Mutating a minibinder against an Oncorhynchus VWFD domain-containing protein

The target is a VWFD domain-containing protein from Oncorhynchus, and the sequence used may be just one domain of it. The binder is a 63-residue miniprotein.

Target: GILDCITVDGIQQCSNPCKIYTVLNDAWRSTNNHVGNKHCDRNVRWDGYYRMFIGNQSVSMPDKCVDSFKCGTQAPLWLAFPPPQQVDEIVQSAVCASFNGDCCWVQSQPIHVKACPGNYFVYKFVMPPGCYFAYCACKSQQQPQQQPPQQQQPRQHKPL

Starting design: GVIEMDESELEIAKKFYRTVGDNDRFVEFLRDAASNEQGREVSDEEVEELRERIIRMVEEEEQ

Predicted complex (target, then binder):
């Protein structure tokens, strides 16, 4: 379970998304950013796993509701499922868009989230359902656990 | 021209209309969404056609 495996021309190819990822470094994605220029993540050609940064700081998606008109968009996308609790685990996380006081005004397609050694996450982002949404970033609210507590939670594990 | 929107985008636009109603917030929402989809600033006429289309779709669904 450390590699992301796909079939290309009948040959299985696997990579470790904790080592091979695309950097997403957009300060406007911050949960502290009120909307000035409204961004649209539907116009992005998402491919594979991404690691989020703001400047030189490694950041993560929030797992708590974000007020509308933050994260550089009208209806911010946030994770409505706990991040992976063990290093190298992948979960399929529900994604909600907040608007007008409703924390899950729209439910976007779930995304895959992997906990990586070194206390960061990588995300397999997908195209949102409309041009009113963007994925949020926040500083250090969620970190993968190297040796998680003995806590048992129901989790979605859907290997690809 | 007429702004083309796929089924997913139309569903979001209808949901926005049901949430806020027919007002300046709805018009601004449509302008922002259409401009982003088209990669250009859309005209007032294009936004008005889109507004009328969404309202008509919602009214037809409520019959």
């Amino acid at each position: 379970g450390i590699l992301d495996c796909i079939t290309v021309d009948g040959i299985q190819q696997c990579s470790n998304p904790c080592k091979i990822y695309t950097v997403l470094n957009d300060a406007w994605r911050s949960t502290n950013n009120h909307v000035g220029n409204k961004h649209c993540d539907r116009n992005v050609r998402w491919d594979g796993y991404y690691r989020m940064f703001i400047g030189n700081q490694s950041v993560s998606m929030p797992d708590k509701c974000v007020d509308s008109f933050k994260c550089g968009t009208q209806a911010p996308l946030w994770l409505a499922f706990p991040p992976p609790q063990q290093v190298d685990e992948i979960v399929q996380s529900a994604v909600c868009a907040s608007f007008n006081g409703d924390c899950c005004w729209v439910q976007s397609q779930p995304i895959h989230v992997k906990a990586c050694p070194g206390n960061y996450f990588v995300y397999k982002f997908v195209m949102p359902p409309g041009c009113y949404f963007a994925y949020c970033a926040c500083k250090s609210q969620q970190q993968p656990q190297q040796q998680p507590p003995q806590q048992q939670q129901p989790r979605q594990h859907k290997p690809l | 021209g007429v702004i083309e929107m796929d089924e997913s985008e139309l569903e979001i636009a209808k949901k926005f209309y049901r949430t806020v109603g027919d007002n300046d917030r709805f018009v601004e929402f449509l302008r922002d969404a259409a401009s982003n989809e088209q990669g250009r600033e859309v005209s007032d006429e294009e936004v008005e056609e889109l507004r009328e289309r969404i309202i008509r779709m919602v009214e037809e669904e409520e019959q």

All structures and binding effects here are computed, not measured, and may be mistaken.

The starting design lays two helices against a site made mostly of loops. On helix 1, the binder's Ile12, Lys15, Phe16, Thr19 and Val20 cover a largely hydrophobic patch that includes the target's Phe99, Trp105, Val106, Pro129, Tyr132 and Phe133. On helix 2, Phe29 and Ala33 rest on the target's Tyr132. The binder's Asp6, Glu9 and Glu37 form salt bridges with the target's Arg42, and its Glu28 and Asp32 with Lys38. Each mutant is built on the best design so far, called the template, and compared with it.

E9A shortens the binder's Glu9, a helix 1 residue that lies against the target's Arg42 and forms a salt bridge with it. Incorporating E9A is predicted to reduce affinity. Ala9 only grazes the target's Pro129, and the binder's Glu37 comes off Cys131. The likely cost is the charge pairing with Arg42, which a methyl group cannot provide. The template keeps Glu9.

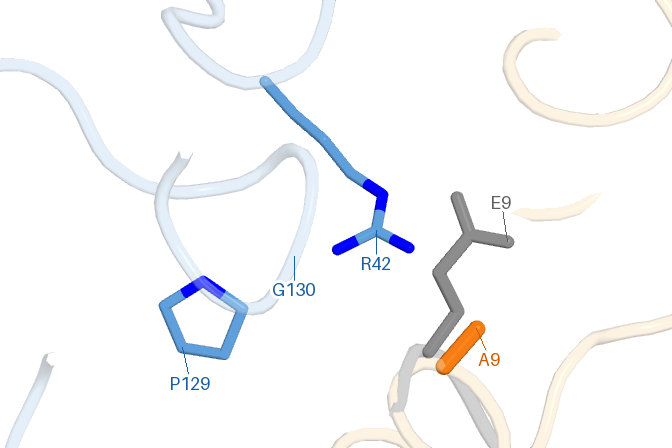
E9A beside the target's Arg42, Pro129 and Gly130, with the old side chain in gray, the new one in orange and target residues in blue. The close-ups each come from a single predicted structure, whose polar contacts are dashed; the description keeps to bonds found in a majority of the models.

F16L replaces the binder's Phe16, which sits in helix 1 against the target's Phe99 and Trp105. This mutant's predicted affinity increases relative to the template. Leu16 keeps those contacts and reaches the target's Tyr132, while the binder's Phe29 now meets Phe69 and Phe99. An aliphatic side chain probably fits among these aromatics more easily than another rigid ring. F16L is carried forward as the new template.

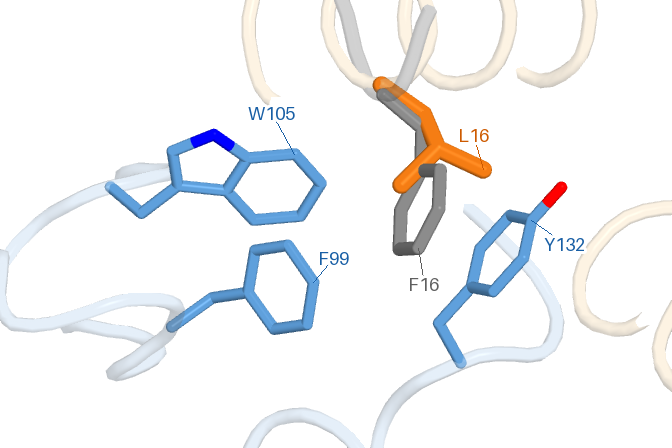
F16L with the target's Phe99, Trp105 and Tyr132.

K15F changes the binder's Lys15, also in helix 1, which lies along the target's Trp105 and Val106 and hydrogen bonds to the Trp105 backbone. For K15F, modelled binding deteriorates sharply. The mutant cannot be placed on the target with confidence, so there are no reliable contacts to explain the result. A bulky ring may not fit where the flexible lysine does. Lys15 stays.

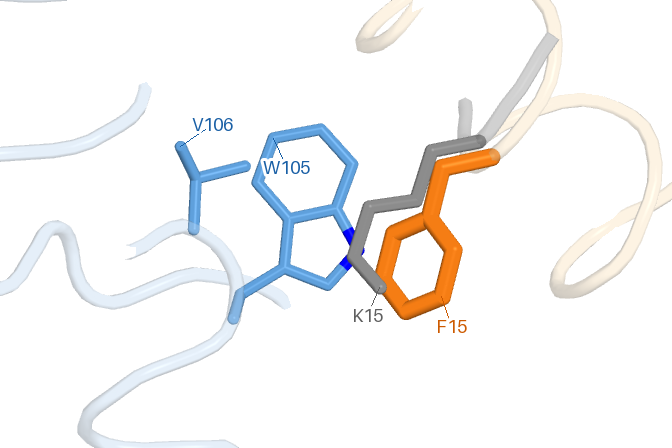
K15F laid onto the template's pose, next to the target's Trp105 and Val106.

L16M swaps the binder's Leu16, nestled against the target's Phe99, Trp105 and Tyr132, for an unbranched side chain. Upon L16M, the complex is predicted to form about as readily. Met16 touches the same residues, and the backbone of the binder's Phe29 gains a hydrogen bond to Tyr132. Either nonaromatic, hydrophobic side chain seems to suit this spot. The template retains leucine.

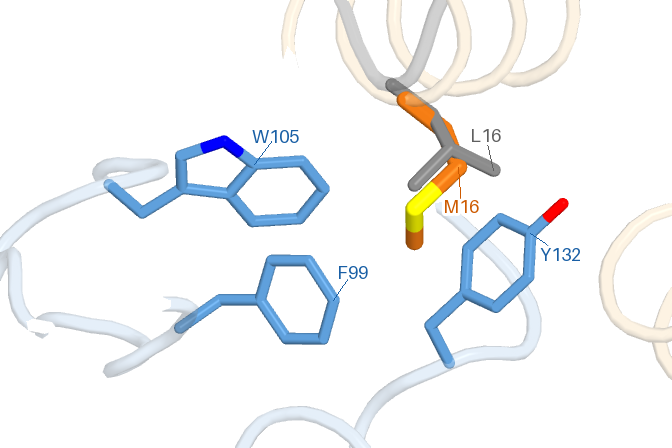
L16M with the target's Phe99, Trp105 and Tyr132.

R25Y alters the binder's Arg25 in helix 2, which only brushes the target's Phe69, Phe99 and Asn100. With R25Y introduced, computed affinity falls. Tyr25 does settle against Phe69 and Phe99, so the contacts do not explain the decline. Added aromatic contact is evidently no guarantee of a better design, and the mutation is dropped.

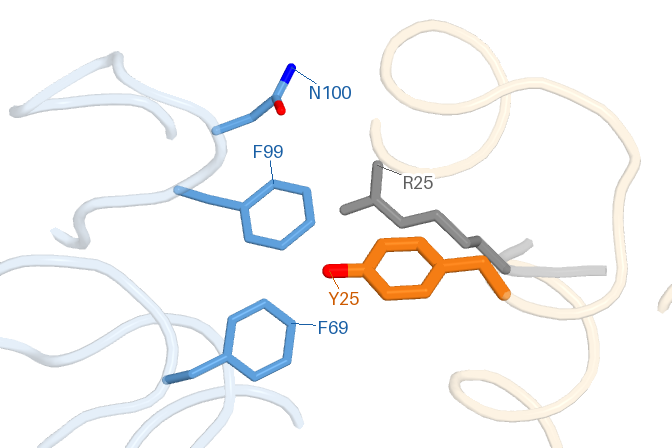
R25Y near the target's Phe69, Phe99 and Asn100.

F29L replaces the binder's Phe29, which in the current template leans from helix 2 onto the target's Phe69, Gln74 and Phe99. The F29L mutant is predicted to be a stronger binder than the template. Leu29 keeps the same partners, but contacts shift further along the helix. The binder's Asp32 gives up its salt bridge with the target's Lys38 and moves against Asn37. The binder's Asn36 leaves Cys40, meets Lys38 and hydrogen bonds to the Asn37 backbone. The smaller side chain may let helix 2 seat more comfortably against these loops. The template now carries F16L/F29L.

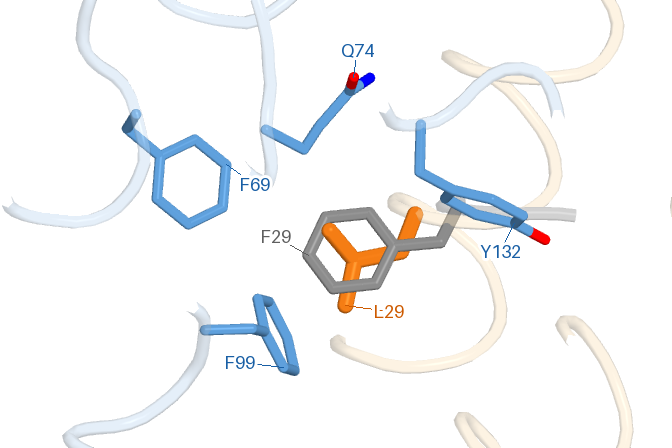
F29L with the target's Phe69, Gln74, Phe99 and Tyr132.

S8D puts a negative charge at the binder's Ser8, a helix 1 residue that hydrogen bonds to the backbone of the target's Pro129. Incorporating S8D is expected to leave affinity essentially unaltered. Asp8 rests against Pro129 without that bond, and the binder's Asn36 loses touch with the target's His39. The serine's hydrogen bond appears dispensable. The template is unchanged.

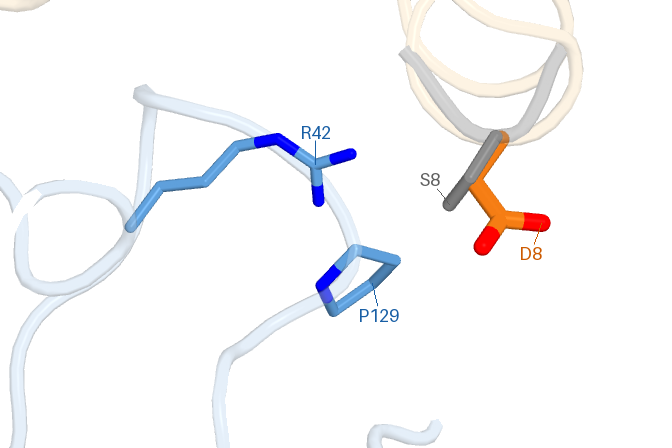
S8D near the target's Arg42 and Pro129.

L29K brings a positive charge to the binder's Leu29, which contacts the target's Phe69, Gln74 and Phe99. Predicted affinity decreases relative to the template. Lys29 stays on Phe69 and Gln74, with a hydrogen bond from its backbone to Gln74, but leaves Phe99. The binder's Asp32 and Asn36 also lose their hold on the target's Asn37. A charged group is probably costly in such hydrophobic surroundings. Leu29 stays.

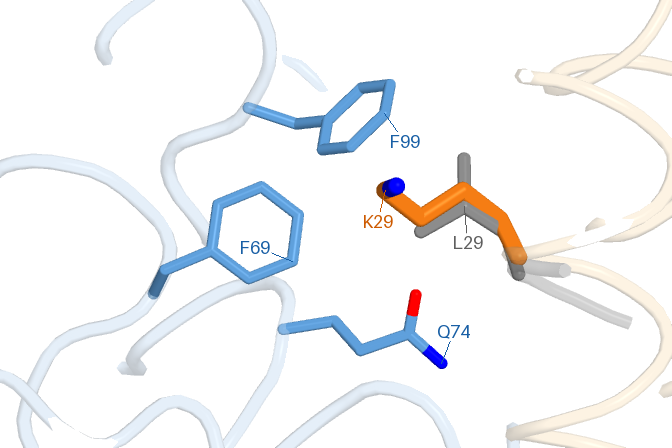
L29K with the target's Phe69, Gln74 and Phe99.

S8I places a branched hydrophobic residue at the binder's Ser8, the hydrogen bond partner of the target's Pro129 backbone. For S8I, modelled binding holds about steady. Ile8 trades the bond for nonpolar contact with Pro129, and other contacts are undisturbed. This position seems indifferent to polarity. The mutation is not adopted.

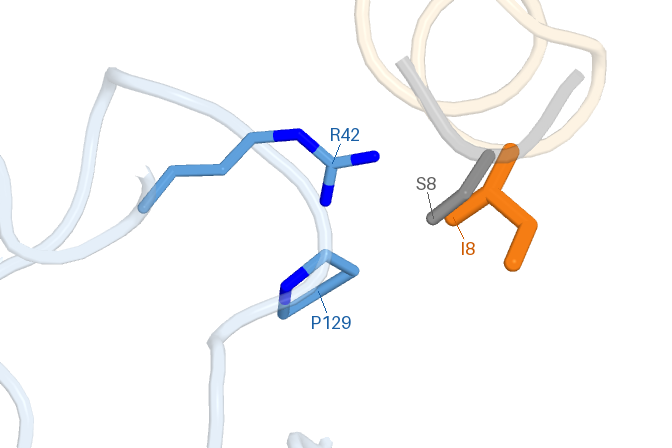
S8I near the target's Arg42 and Pro129.

D32E lengthens the binder's Asp32, which lies against the target's Asn37 from helix 2. Upon D32E, the complex is expected to form about as readily as before. Glu32 keeps that contact and hydrogen bonds to both Asn37 and Gln74. Such bonds may do little more than replace bonds to water, which would explain the lack of gain. The template keeps Asp32.

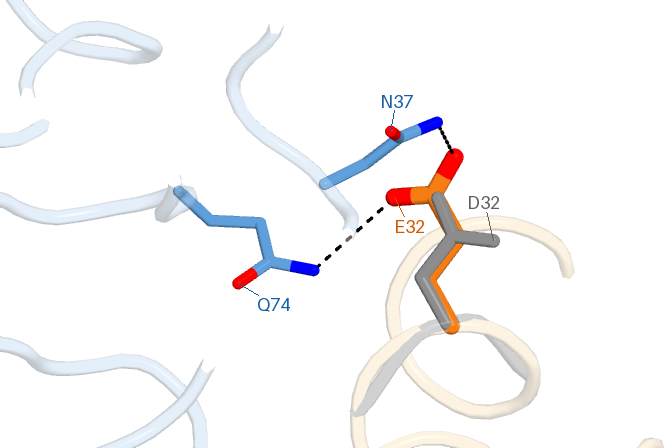
D32E with the target's Asn37 and Gln74.

A33L enlarges the binder's Ala33, the helix 2 residue whose methyl group sits on the target's Tyr132. With A33L introduced, predicted affinity falls. Leu33 touches Cys131 as well as Tyr132, but helix 1 is disturbed. The binder's Ile12 loses Tyr132, Val20 loses Phe99, and Glu9 shifts toward Gly130 and Cys131, packing less against Arg42. The extra bulk probably props the binder away from the hydrophobic patch. Ala33 is retained.

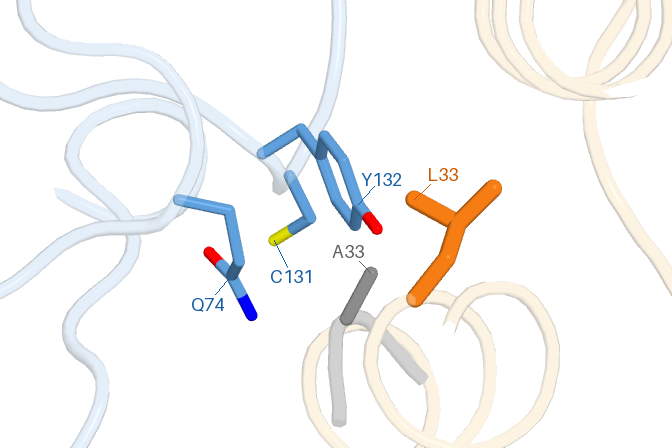
A33L with the target's Gln74, Cys131 and Tyr132.

A33F puts an aromatic ring at the same binder position, where alanine meets the target's Tyr132. The A33F mutant is computed to be a much weaker binder than the template. Phe33 still touches Tyr132, and the binder's Asn36 finds hydrogen bonds to Gln74 and the Cys131 backbone. However, Ile12 comes off the target's Tyr132, Thr19 no longer packs against Trp105, and Val20 leaves Phe99. The penalty grows from leucine to phenylalanine, suggesting there is room only for a small residue. The template again keeps alanine.

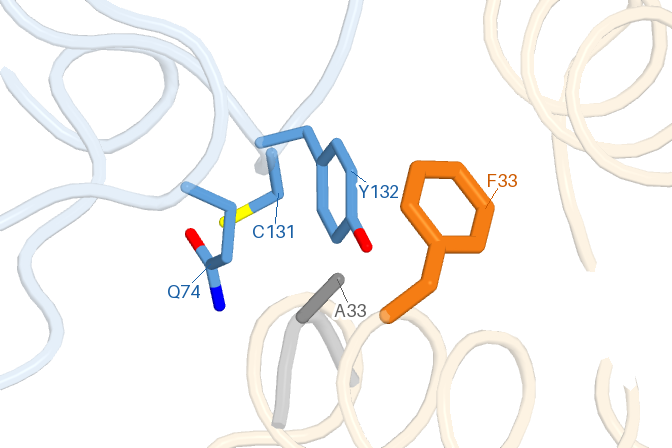
A33F with the target's Gln74, Cys131 and Tyr132.

I12F changes the binder's Ile12, which reaches from helix 1 into a cluster of the target's Trp105, Val106, Pro129, Tyr132 and Phe133. Incorporating I12F is predicted to reduce affinity greatly. Phe12 keeps the aromatic partners but loses Val106 and Pro129. Packing also fails between the binder's Glu9 and Arg42, Leu16 and Tyr132, and Val20 and Phe99. The ring is likely too large for the pocket and displaces the helix. The mutation is discarded.

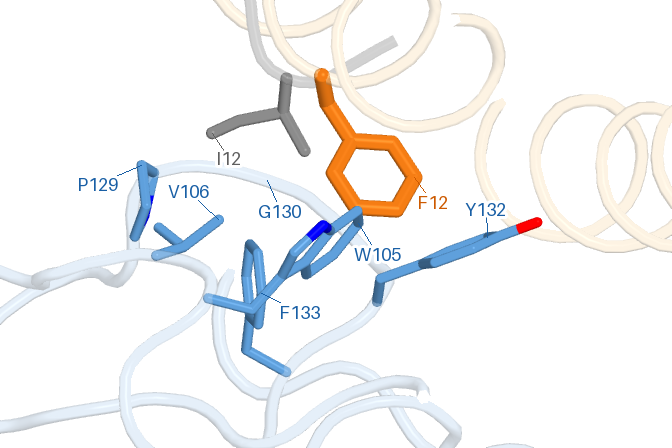
I12F among the target's Trp105, Val106, Pro129, Tyr132 and Phe133.

I12V trims one carbon from the binder's Ile12 in that same cluster around the target's Trp105 and Tyr132. Predicted affinity roughly matches the template. Val12 holds every partner except Val106. The binder's Lys15 also loses Val106, while Ser8 draws against Pro129. The pocket appears to tolerate a little empty space much better than excess bulk. Ile12 remains.

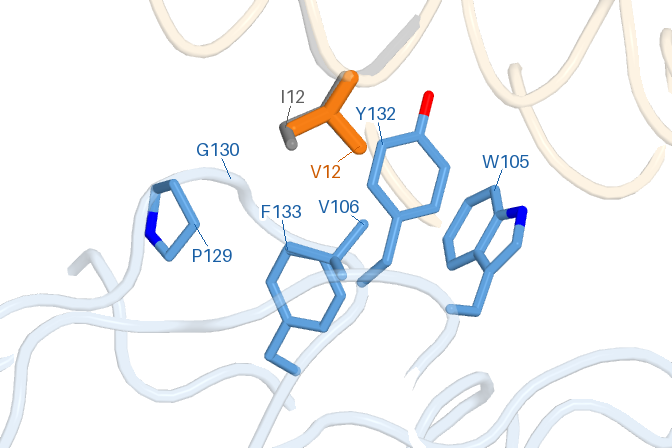
I12V among the target's Trp105, Val106, Pro129, Tyr132 and Phe133.

S8E gives a long acidic side chain to the binder's Ser8, which bonds to the target's Pro129 backbone. For S8E, computed binding stays about level with the template. Glu8 lies on Pro129 and forms a salt bridge with Arg42. That arginine already pairs with the binder's Asp6 and Glu9, so another acid may have little to add. Serine stays.

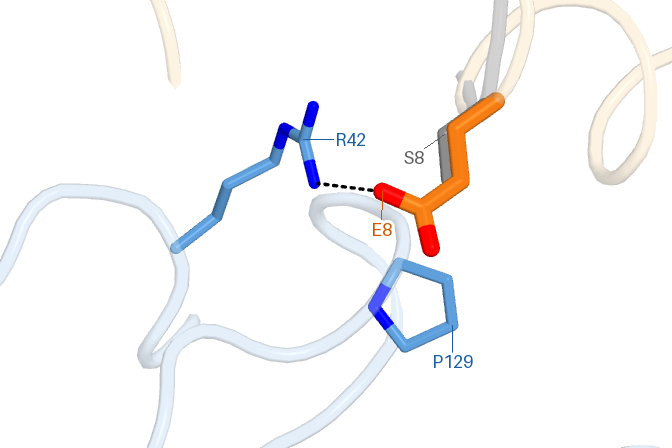
S8E with the target's Arg42 and Pro129.

K15A removes most of the binder's Lys15, which runs along the target's Trp105 and Val106 and bonds to the Trp105 backbone. Upon K15A, the complex is predicted to form about as readily. Ala15 makes only glancing contact with Trp105, and the binder's Thr19 stops packing against it. The lysine's contacts thus seem optional, which suggests that the trouble with K15F comes from adding the ring. The template is unchanged.

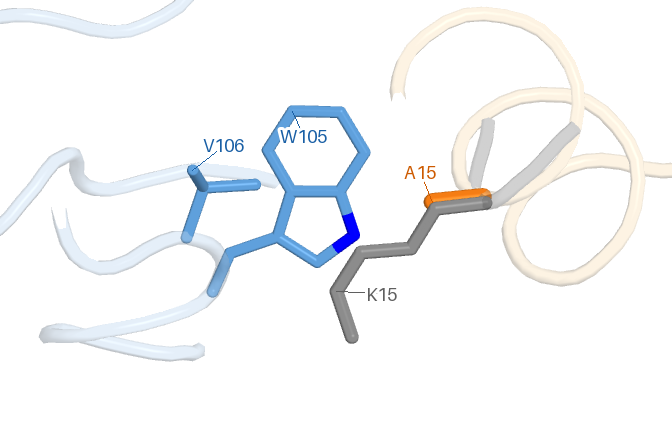
K15A beside the target's Trp105 and Val106.

E9W substitutes a large aromatic residue for the binder's Glu9, the salt bridge partner of the target's Arg42. With E9W introduced, modelled affinity falls. Trp9 merely skims Arg42, Pro129 and Cys131, and the binder's Asp32 and Asn36 slide from the target's Asn37 toward Lys38 and Cys40. Both a small and a large neutral residue fare worse here, pointing to the lost charge as the likely cause. Glu9 is kept.

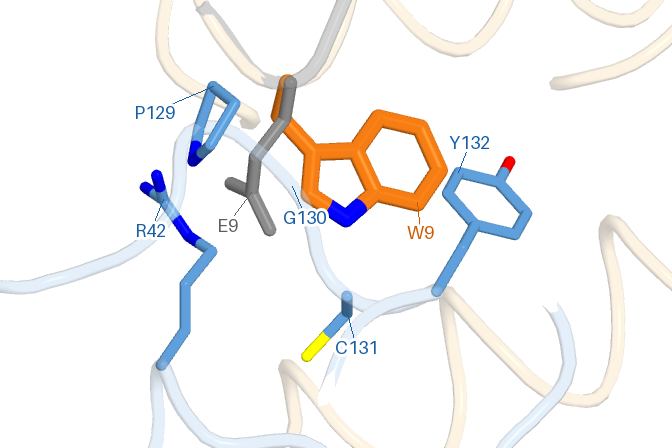
E9W near the target's Arg42, Pro129, Cys131 and Tyr132.

L29V shortens the binder's Leu29, which lies on the target's Phe69, Gln74 and Phe99. The L29V mutant is predicted to bind about as well as the template. Val29 exchanges Phe99 for Tyr132, the binder's Asp32 gains a hydrogen bond to Asn37, and Glu9 gains one to the Cys131 backbone. Valine and lysine both lose Phe99, so the lysine's penalty more plausibly reflects its charge. Leucine is retained.

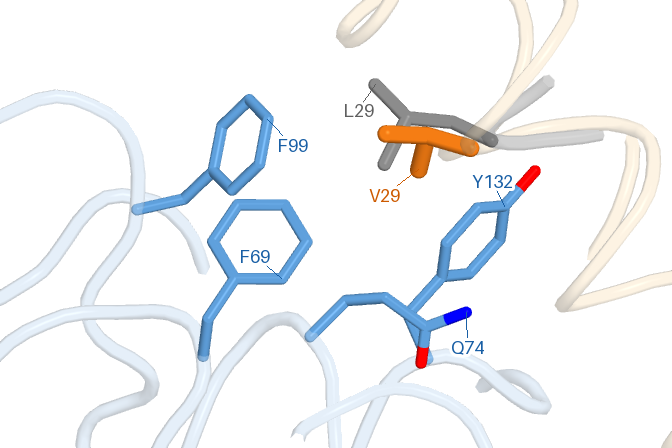
L29V with the target's Phe69, Gln74, Phe99 and Tyr132.

The best design overall is F16L/F29L. It is predicted to bind far better than the starting design, and its interface is modelled with confidence.

Final design: GVIEMDESELEIAKKLYRTVGDNDRFVELLRDAASNEQGREVSDEEVEELRERIIRMVEEEEQ

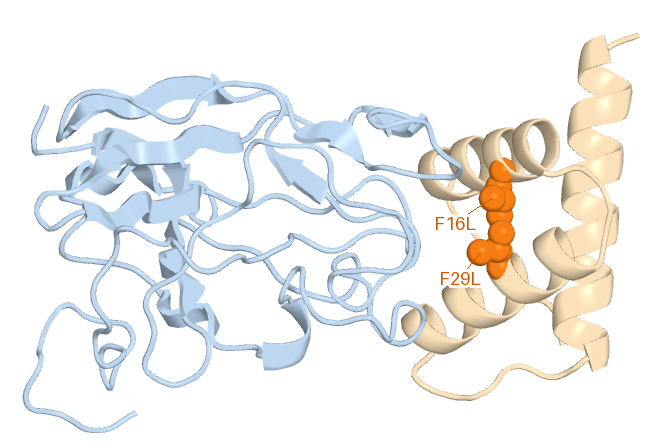
The whole final complex, with the target in pale blue, the binder in pale orange and the mutated side chains Leu16 and Leu29 as orange spheres.

The predictions favor a binder that meets this target's aromatic surface with modestly sized aliphatic side chains. Binder position 12 takes isoleucine or valine in the pocket around the target's Trp105, Pro129, Tyr132 and Phe133. Position 16 takes leucine or methionine against Phe99, Trp105 and Tyr132, and position 29 takes leucine or valine beside Phe69 and Gln74. Position 33 does best as alanine over Tyr132, and position 9 as glutamate paired with Arg42. The binder's Thr19 and Val20 also cover Phe99, and Asn36 meets the loop beginning at Asn37, though none of these was varied.

Position 8 accepts polar, acidic or hydrophobic residues, position 15 lysine or alanine, and position 32 either acid, with extra hydrogen bonds or salt bridges bringing no clear predicted gain. The predictions argue against removing the acid at position 9, placing lysine at 29 or enlarging 33. Most consistently, they argue against aromatic rings on the binding face, which fare worse at positions 9, 16, 25 and 29, and far worse at 12, 15 and 33.